Student: Which surface of the target does this nanobody cover? Here are the two chains.

The target, a putative ArsR family transcriptional regulator from Mycobacteriales: MLHAAPTLDEQVDILKALADPVRLDLLRRIAAVDEMACTDLVDESHVSASTVSYHVKTLRTAGLVQVRKEGRNFHYTYRPETARALAAALNSLG

The starting nanobody: QVQLQESGGGLVQPGGSLRLSCAASGTILEDNDMGWYRQAPGKERELVASIWDEDFIEYAESVEGRFTISRDNVKNTLYLQMNSLKPEDTAMYYCRDDMTKSWGQGTQVTVSS

Computed backbone of the complex, before any changes:
Amino acid sequence: MLHAAPTLDEQVDILKALADPVRLDLLRRIAAVDEMACTDLVDESHVSASTVSYHVKTLRTAGLVQVRKEGRNFHYTYRPETARALAAALNSLG
Amino acid sequence: QVQLQESGGGLVQPGGSLRLSCAASGTILEDNDMGWYRQAPGKERELVASIWDEDFIEYAESVEGRFTISRDNVKNTLYLQMNSLKPEDTAMYYCRDDMTKSWGQGTQVTVSS
């Protein structure tokens, strides 16, 4: 069933992924477009390509970003379903 | 300063094996898209294998099933295991960090009888 709520561990992973100001800024930039090229993200964000790569790996592992690699070119897409699932879980606390 | 140092090249008979190493400093291989490239005489440099993480490993068609890229994050070292070597694999092999756009100096692999 595709509607399964995230486990406690999954919720914690999403929260950890969001709890970094550089990583959150990168996520906001990715979410602002349909598909973000890595080179454009590096140019906009004032961090190195290696730093972008590190943070995107964390975002991808948490399910917040999907990565499409074509040869040497990386493209990032925001996955709003993950944030919605976390929000629903937090709302259920009361 | 990023530095990449390849080693492990040499002369080998067809069907033989070699393992290339690329020791890195000034960059963290685990974070980056790392690749092995090769350039044979008279040909353009071509991607042989790349690794970003376990889900994003790519091989050129000509080497798939015979070559394996891996890395040791503790040693900050990239590897290329080359099995079932053919004369067509003869080339200078280069390590590249695609995020920093840094190249090693290369190591020669020669496959001949």

Tutor: It covers a helical stretch from the target's A49 to R60, plus neighbouring strands and a loop carrying V67, K69, R72 and F74. Every structure and effect here is computed, and none rests on a binding measurement. Numbering runs sequentially along each chain, with no antibody scheme. Each trial makes one swap in the baseline, the best nanobody so far.

Student: Is F to M at position 56, in CDR2, predicted to bind better, worse or the same?

Tutor: Much worse. The binder's F56 rests against the target's R60, V67 and K69, and with methionine the complex has no reliable placement. A flat ring probably covers the valine and the hydrocarbon stems of those basic residues better than a flexible chain can.

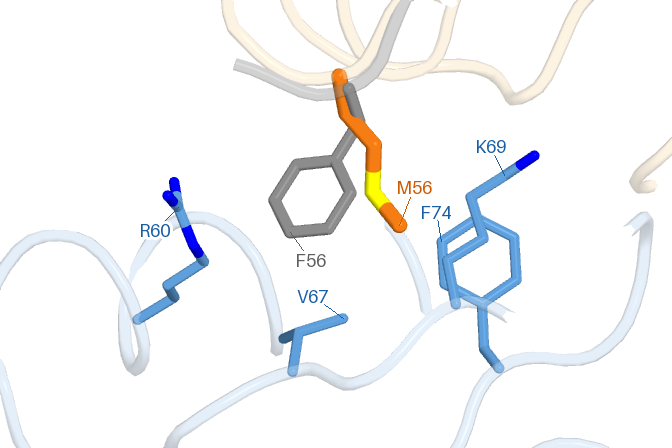
F to M at position 56, laid onto the baseline's pose near R60, V67 and K69, with the old side chain gray, the new one orange and target residues blue. In every panel, a dashed line is a polar contact in that particular model; a bond that most other predictions lack is treated as absent in the text.

Student: How would W to F at position 52, also in CDR2, change the interaction?

Tutor: It is predicted to weaken it greatly. The binder's W52 lies against the target's K57, R60, V67 and F74, and hydrogen bonds to S53 and, through backbone, to K57. Phenylalanine is smaller and lacks the ring NH, which may explain why no dependable pose emerges.

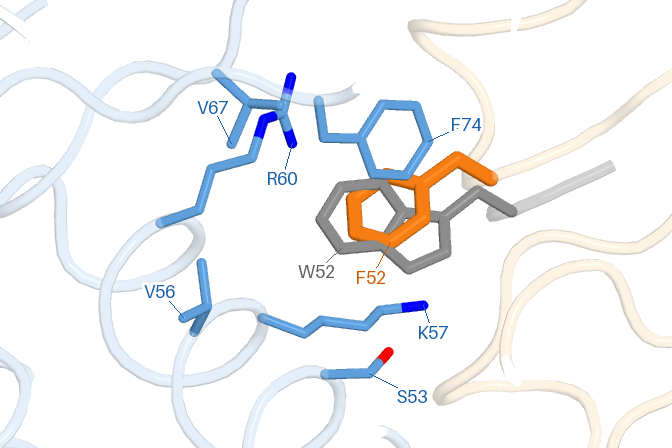
W to F at position 52, among the target's S53, K57, R60, V67 and F74.

Student: If I drop D to K at position 55 from the panel, do I miss a better binder?

Tutor: No, predicted binding falls steeply. D55 in CDR2 forms a salt bridge with the target's R60. Lysine presumably turns that attraction into repulsion, and the binder's position becomes uncertain.

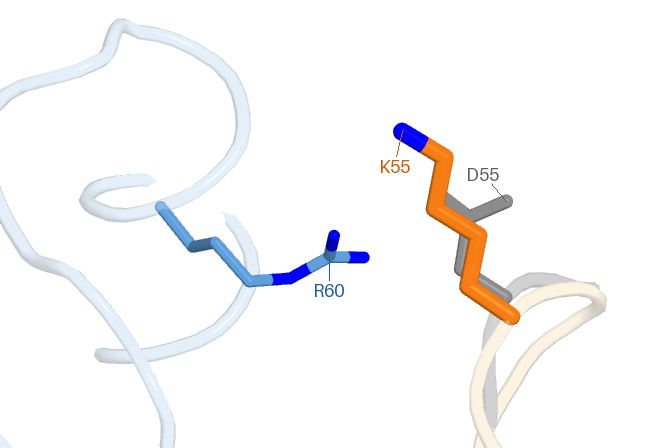
D to K at position 55, beside the target's R60.

Student: Does T to S at position 100, in CDR3, come out better, worse or the same?

Tutor: Worse, in the prediction. Threonine only grazes the target's S50, and so does serine, which lacks its methyl group. The contacts don't explain the decline.

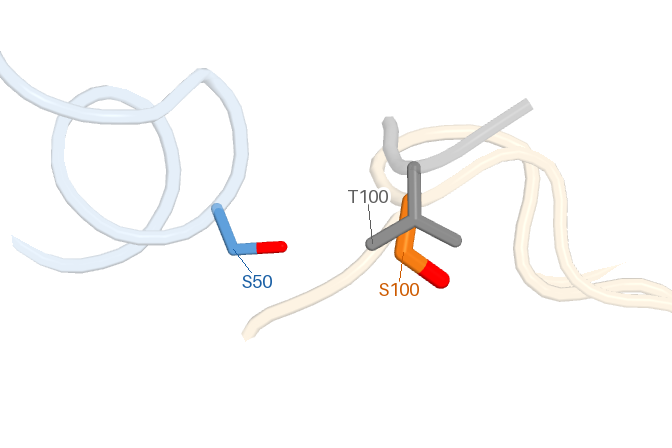
T to S at position 100, near the target's S50.

Student: What would D to F at position 31, in CDR1, do to the interaction?

Tutor: It is predicted to strengthen it. Both residues touch the target's Y54 and keep a backbone hydrogen bond to S53, but a phenyl ring plausibly suits a tyrosine neighbour better than a carboxylate does. Elsewhere, the binder's E58 gains contact with the target's K69 and a salt bridge to R72, while the binder's Y37 loses its hydrogen bond to R72. F31 enters the baseline.

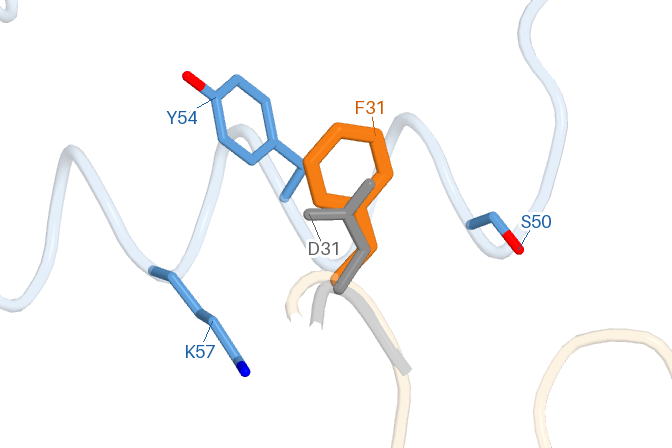
D to F at position 31, with the target's S50, Y54 and K57.

Student: Would leaving out N to Y at position 32 cost me a better binder?

Tutor: No, binding is expected to drop sharply. N32 in CDR1 sits against the target's S50 and hydrogen bonds to it. The tyrosine variant has no trustworthy pose, perhaps because the ring is too big for a spot that fits a small amide.

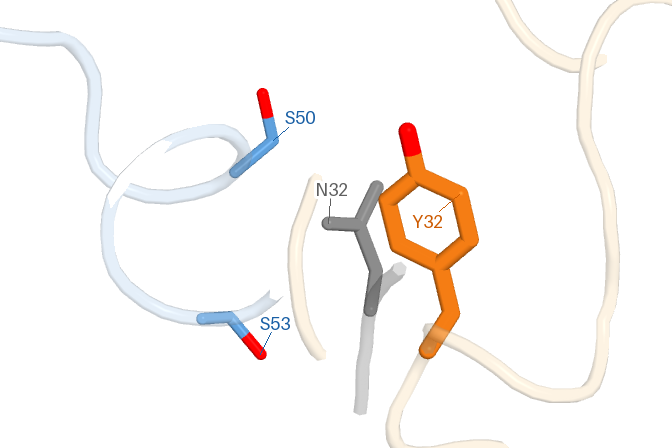
N to Y at position 32, by the target's S50 and S53.

Student: Is S to Q at position 50, in the binder's CDR2, better, worse or level with the baseline?

Tutor: Worse, as modelled. The serine hydrogen bonds to the target's K69 and R72, whereas glutamine keeps only K69. The binder's Y37 picks up R72, but its D33 loses the salt bridge there and its R96 ends up near that like charge. The binder's W52 and D55 also lose packing against R60. The longer side chain seems to disturb a closely fitted network.

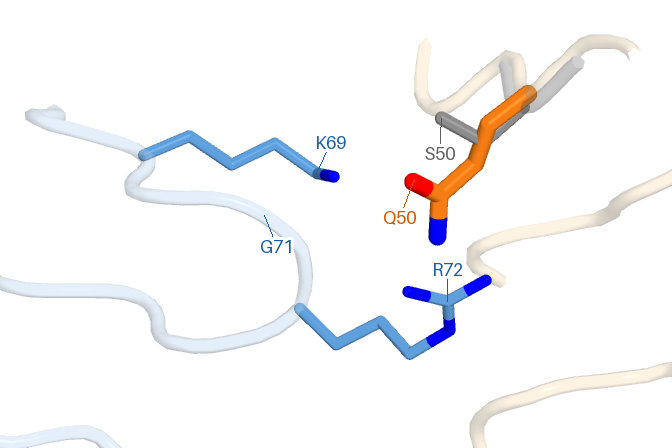
S to Q at position 50, facing the target's K69, G71 and R72.

Student: How would W to E at position 52 affect the interaction?

Tutor: The prediction is a severe weakening. In this baseline, tryptophan spans the target's V56, K57, R60, V67 and F74, while glutamate leaves the docking unresolved. An acid might seem suited to the basic neighbours, but it probably cannot replace a broad ring over the hydrophobic ones.

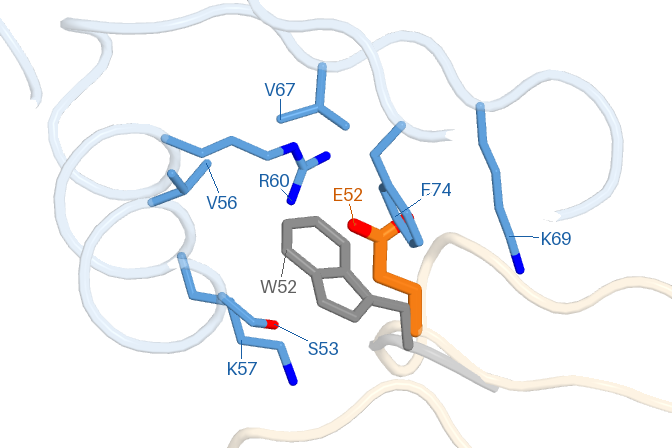
W to E at position 52, laid onto the baseline's pose near the target's V56, K57, R60, V67 and F74.

Student: I'm tempted to drop D to T at position 53. Would I miss a better binder?

Tutor: No, computed binding is far poorer. D53 in CDR2 makes its own salt bridge to the target's R60, and neutral threonine yields no credible pose. The binder still has D55, so one acid beside this arginine appears to be insufficient.

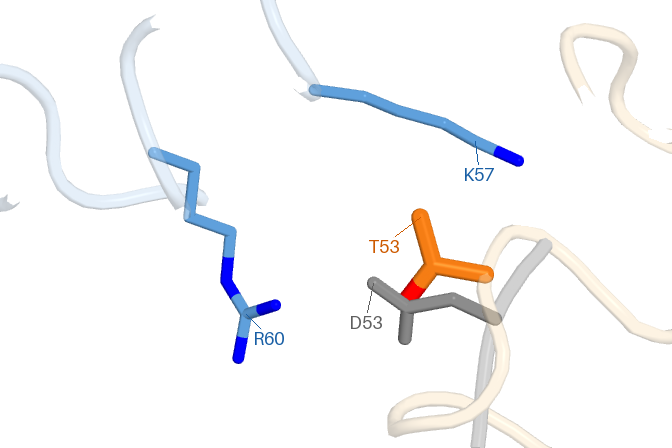
D to T at position 53, laid onto the baseline's pose near the target's K57 and R60.

Student: Is W to L at position 52 better, worse or the same?

Tutor: Far worse, by prediction, with no settled arrangement of the chains. Leucine is hydrophobic, but it has neither tryptophan's reach across the target's V56, V67 and F74 nor a side-chain donor for S53. Taken with phenylalanine and glutamate, this suggests the site needs the whole indole ring.

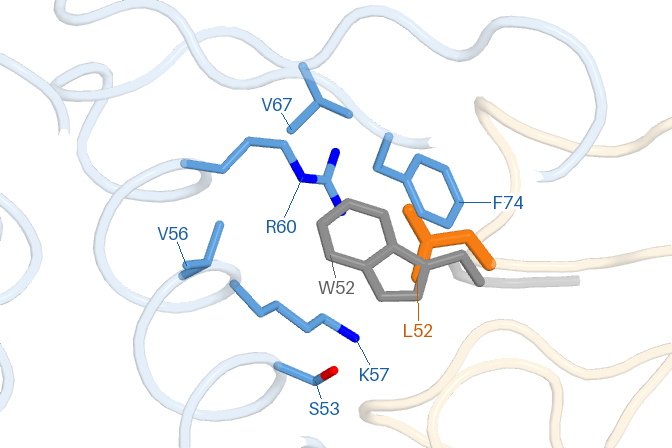
W to L at position 52, among the target's S53, V56, V67 and F74.

Student: How would M to W at position 99, in CDR3, alter the interaction?

Tutor: It is expected to weaken it substantially. Methionine nestles against the target's A49, S53 and F74. Tryptophan keeps A49 and F74 and reaches C38, but loses S53. A rigid, bulky ring may fit poorly where a slender chain can bend, though that small shift in contacts hardly accounts for so large a decline.

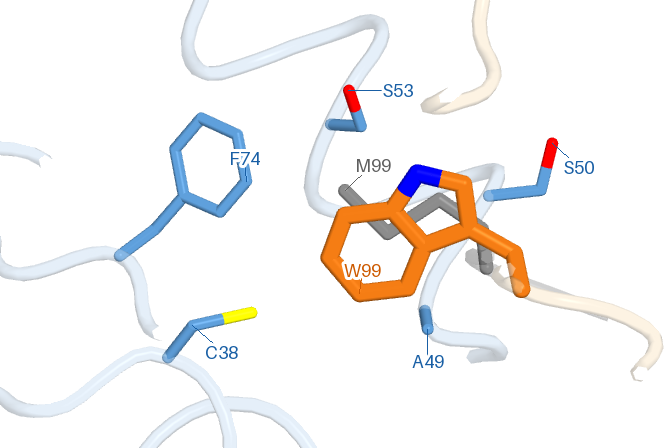
M to W at position 99, with the target's C38, A49, S53 and F74.

Student: Would skipping F to R at position 56 mean overlooking a better binder?

Tutor: No, modelled binding is much weaker, and the pose is in doubt. Like methionine, arginine gives up the aromatic ring over the target's V67. It also brings positive charge toward R60 and K69, which probably repel it.

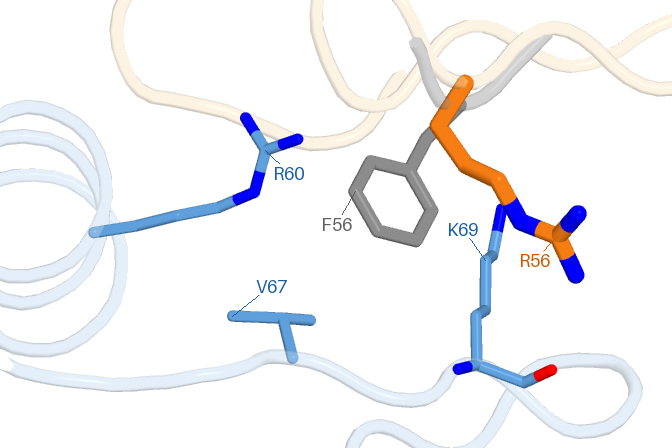
F to R at position 56, laid onto the baseline's pose near the target's R60, V67 and K69.

Student: Does D to R at position 55 fare better, worse or the same?

Tutor: Much worse, in the model. Aspartate both touches the target's R60 and pairs with its charge, while arginine gives no convincing complex. This matches the lysine result and points to charge as the likely problem.

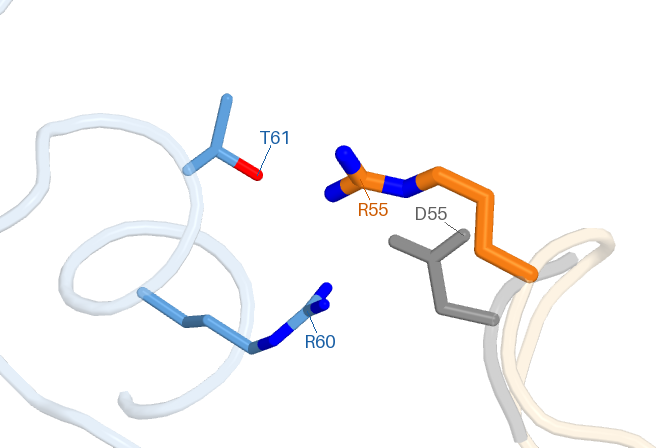
D to R at position 55, near the target's R60 and T61.

Student: How would F to W at position 31 change the interaction?

Tutor: It is predicted to strengthen it. Tryptophan keeps the contact with the target's Y54 and the backbone hydrogen bond to S53, and now also leans on the target's S50. The larger ring likely covers more of the helix, extending the trend from aspartate to phenylalanine. W31 is carried into the baseline.

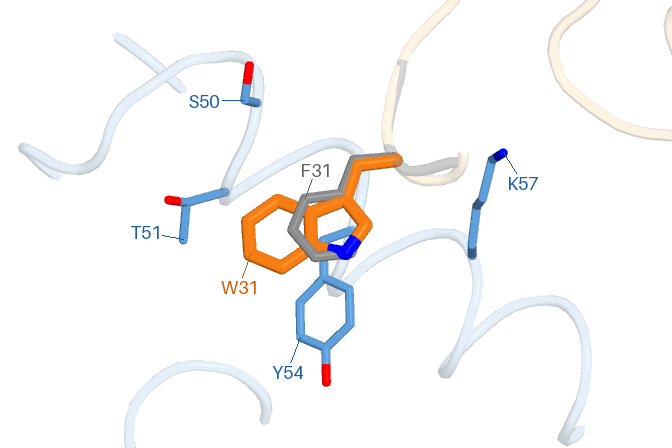
F to W at position 31, with the target's S50, T51, Y54 and K57.

Student: If I cut D to Y at position 33 from the panel, am I losing a better binder?

Tutor: No, predicted binding declines heavily. D33 in CDR1 forms salt bridges with the target's K69 and R72 and touches F74. Tyrosine contacts K69 and F74 and hydrogen bonds to K69, but both salt bridges go. The binder's S50 loses its hydrogen bonds to K69 and R72, its L47 loses R72, and its R96 sits near that arginine. The small acid seems to organise this whole corner.

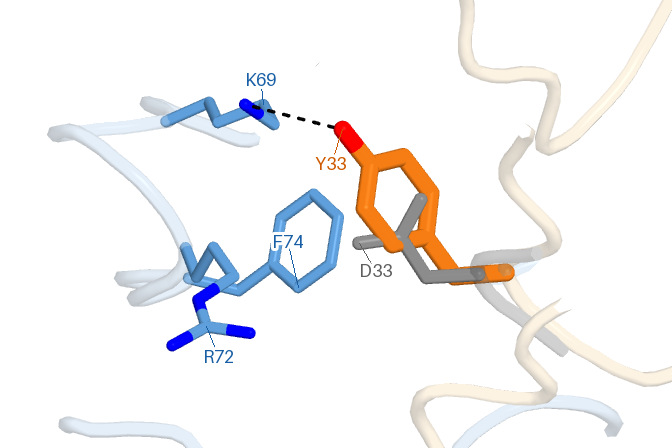
D to Y at position 33, beside the target's K69, R72 and F74.

Student: Is E to W at position 58, in CDR2, better, worse or the same?

Tutor: Far worse, as computed. Glutamate bridges to the target's K69 and R72, whereas tryptophan makes no lasting contact with the target. The binder's D33, Y37 and D98 gain contacts with R72, but its L47 loses that residue and its S50 loses both hydrogen bonds. Rearranging around the arginine apparently cannot make up for the missing charge.

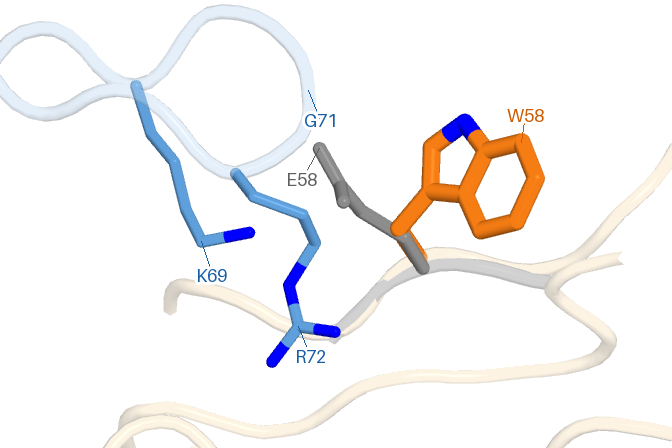
E to W at position 58, near the target's K69, G71 and R72.

Student: Which design comes out best overall?

Tutor: The one that differs from the start only by D to W at position 31, reached by way of phenylalanine. It is predicted to bind better than the starting nanobody, and its interface is modelled with confidence.

Its sequence is: QVQLQESGGGLVQPGGSLRLSCAASGTILEWNDMGWYRQAPGKERELVASIWDEDFIEYAESVEGRFTISRDNVKNTLYLQMNSLKPEDTAMYYCRDDMTKSWGQGTQVTVSS

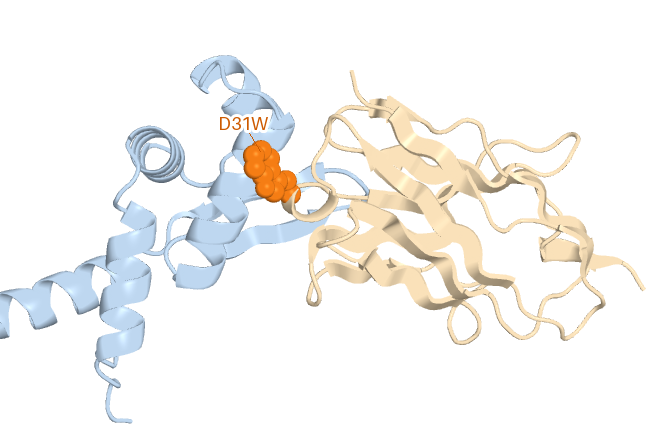
The whole final complex, with the target pale blue, the binder pale orange and the changed side chain at position 31 as orange spheres.

Student: So what does this target want from a binder?

Tutor: The predictions favor aromatic rings on its helix and hydrophobic patch, and acids facing R60, K69 and R72. The binder's W52 covers the patch around the target's V56, V67 and F74, with F56 alongside, and a large ring at position 31 suits the target's Y54 and S50. The binder's D53 and D55 pair with R60, while its D33 and E58 pair with K69 and R72.

They also favor keeping the binder's small polar N32 and S50, its flexible M99 and, for unclear reasons, its T100. Avoid positive charge at binder positions 55 and 56, replacing the rings at 52 and 56, removing the acids that meet R60, K69 and R72, or adding bulk at 32, 50 and 99. Among the positions tried, only 31 is predicted to reward a bigger side chain.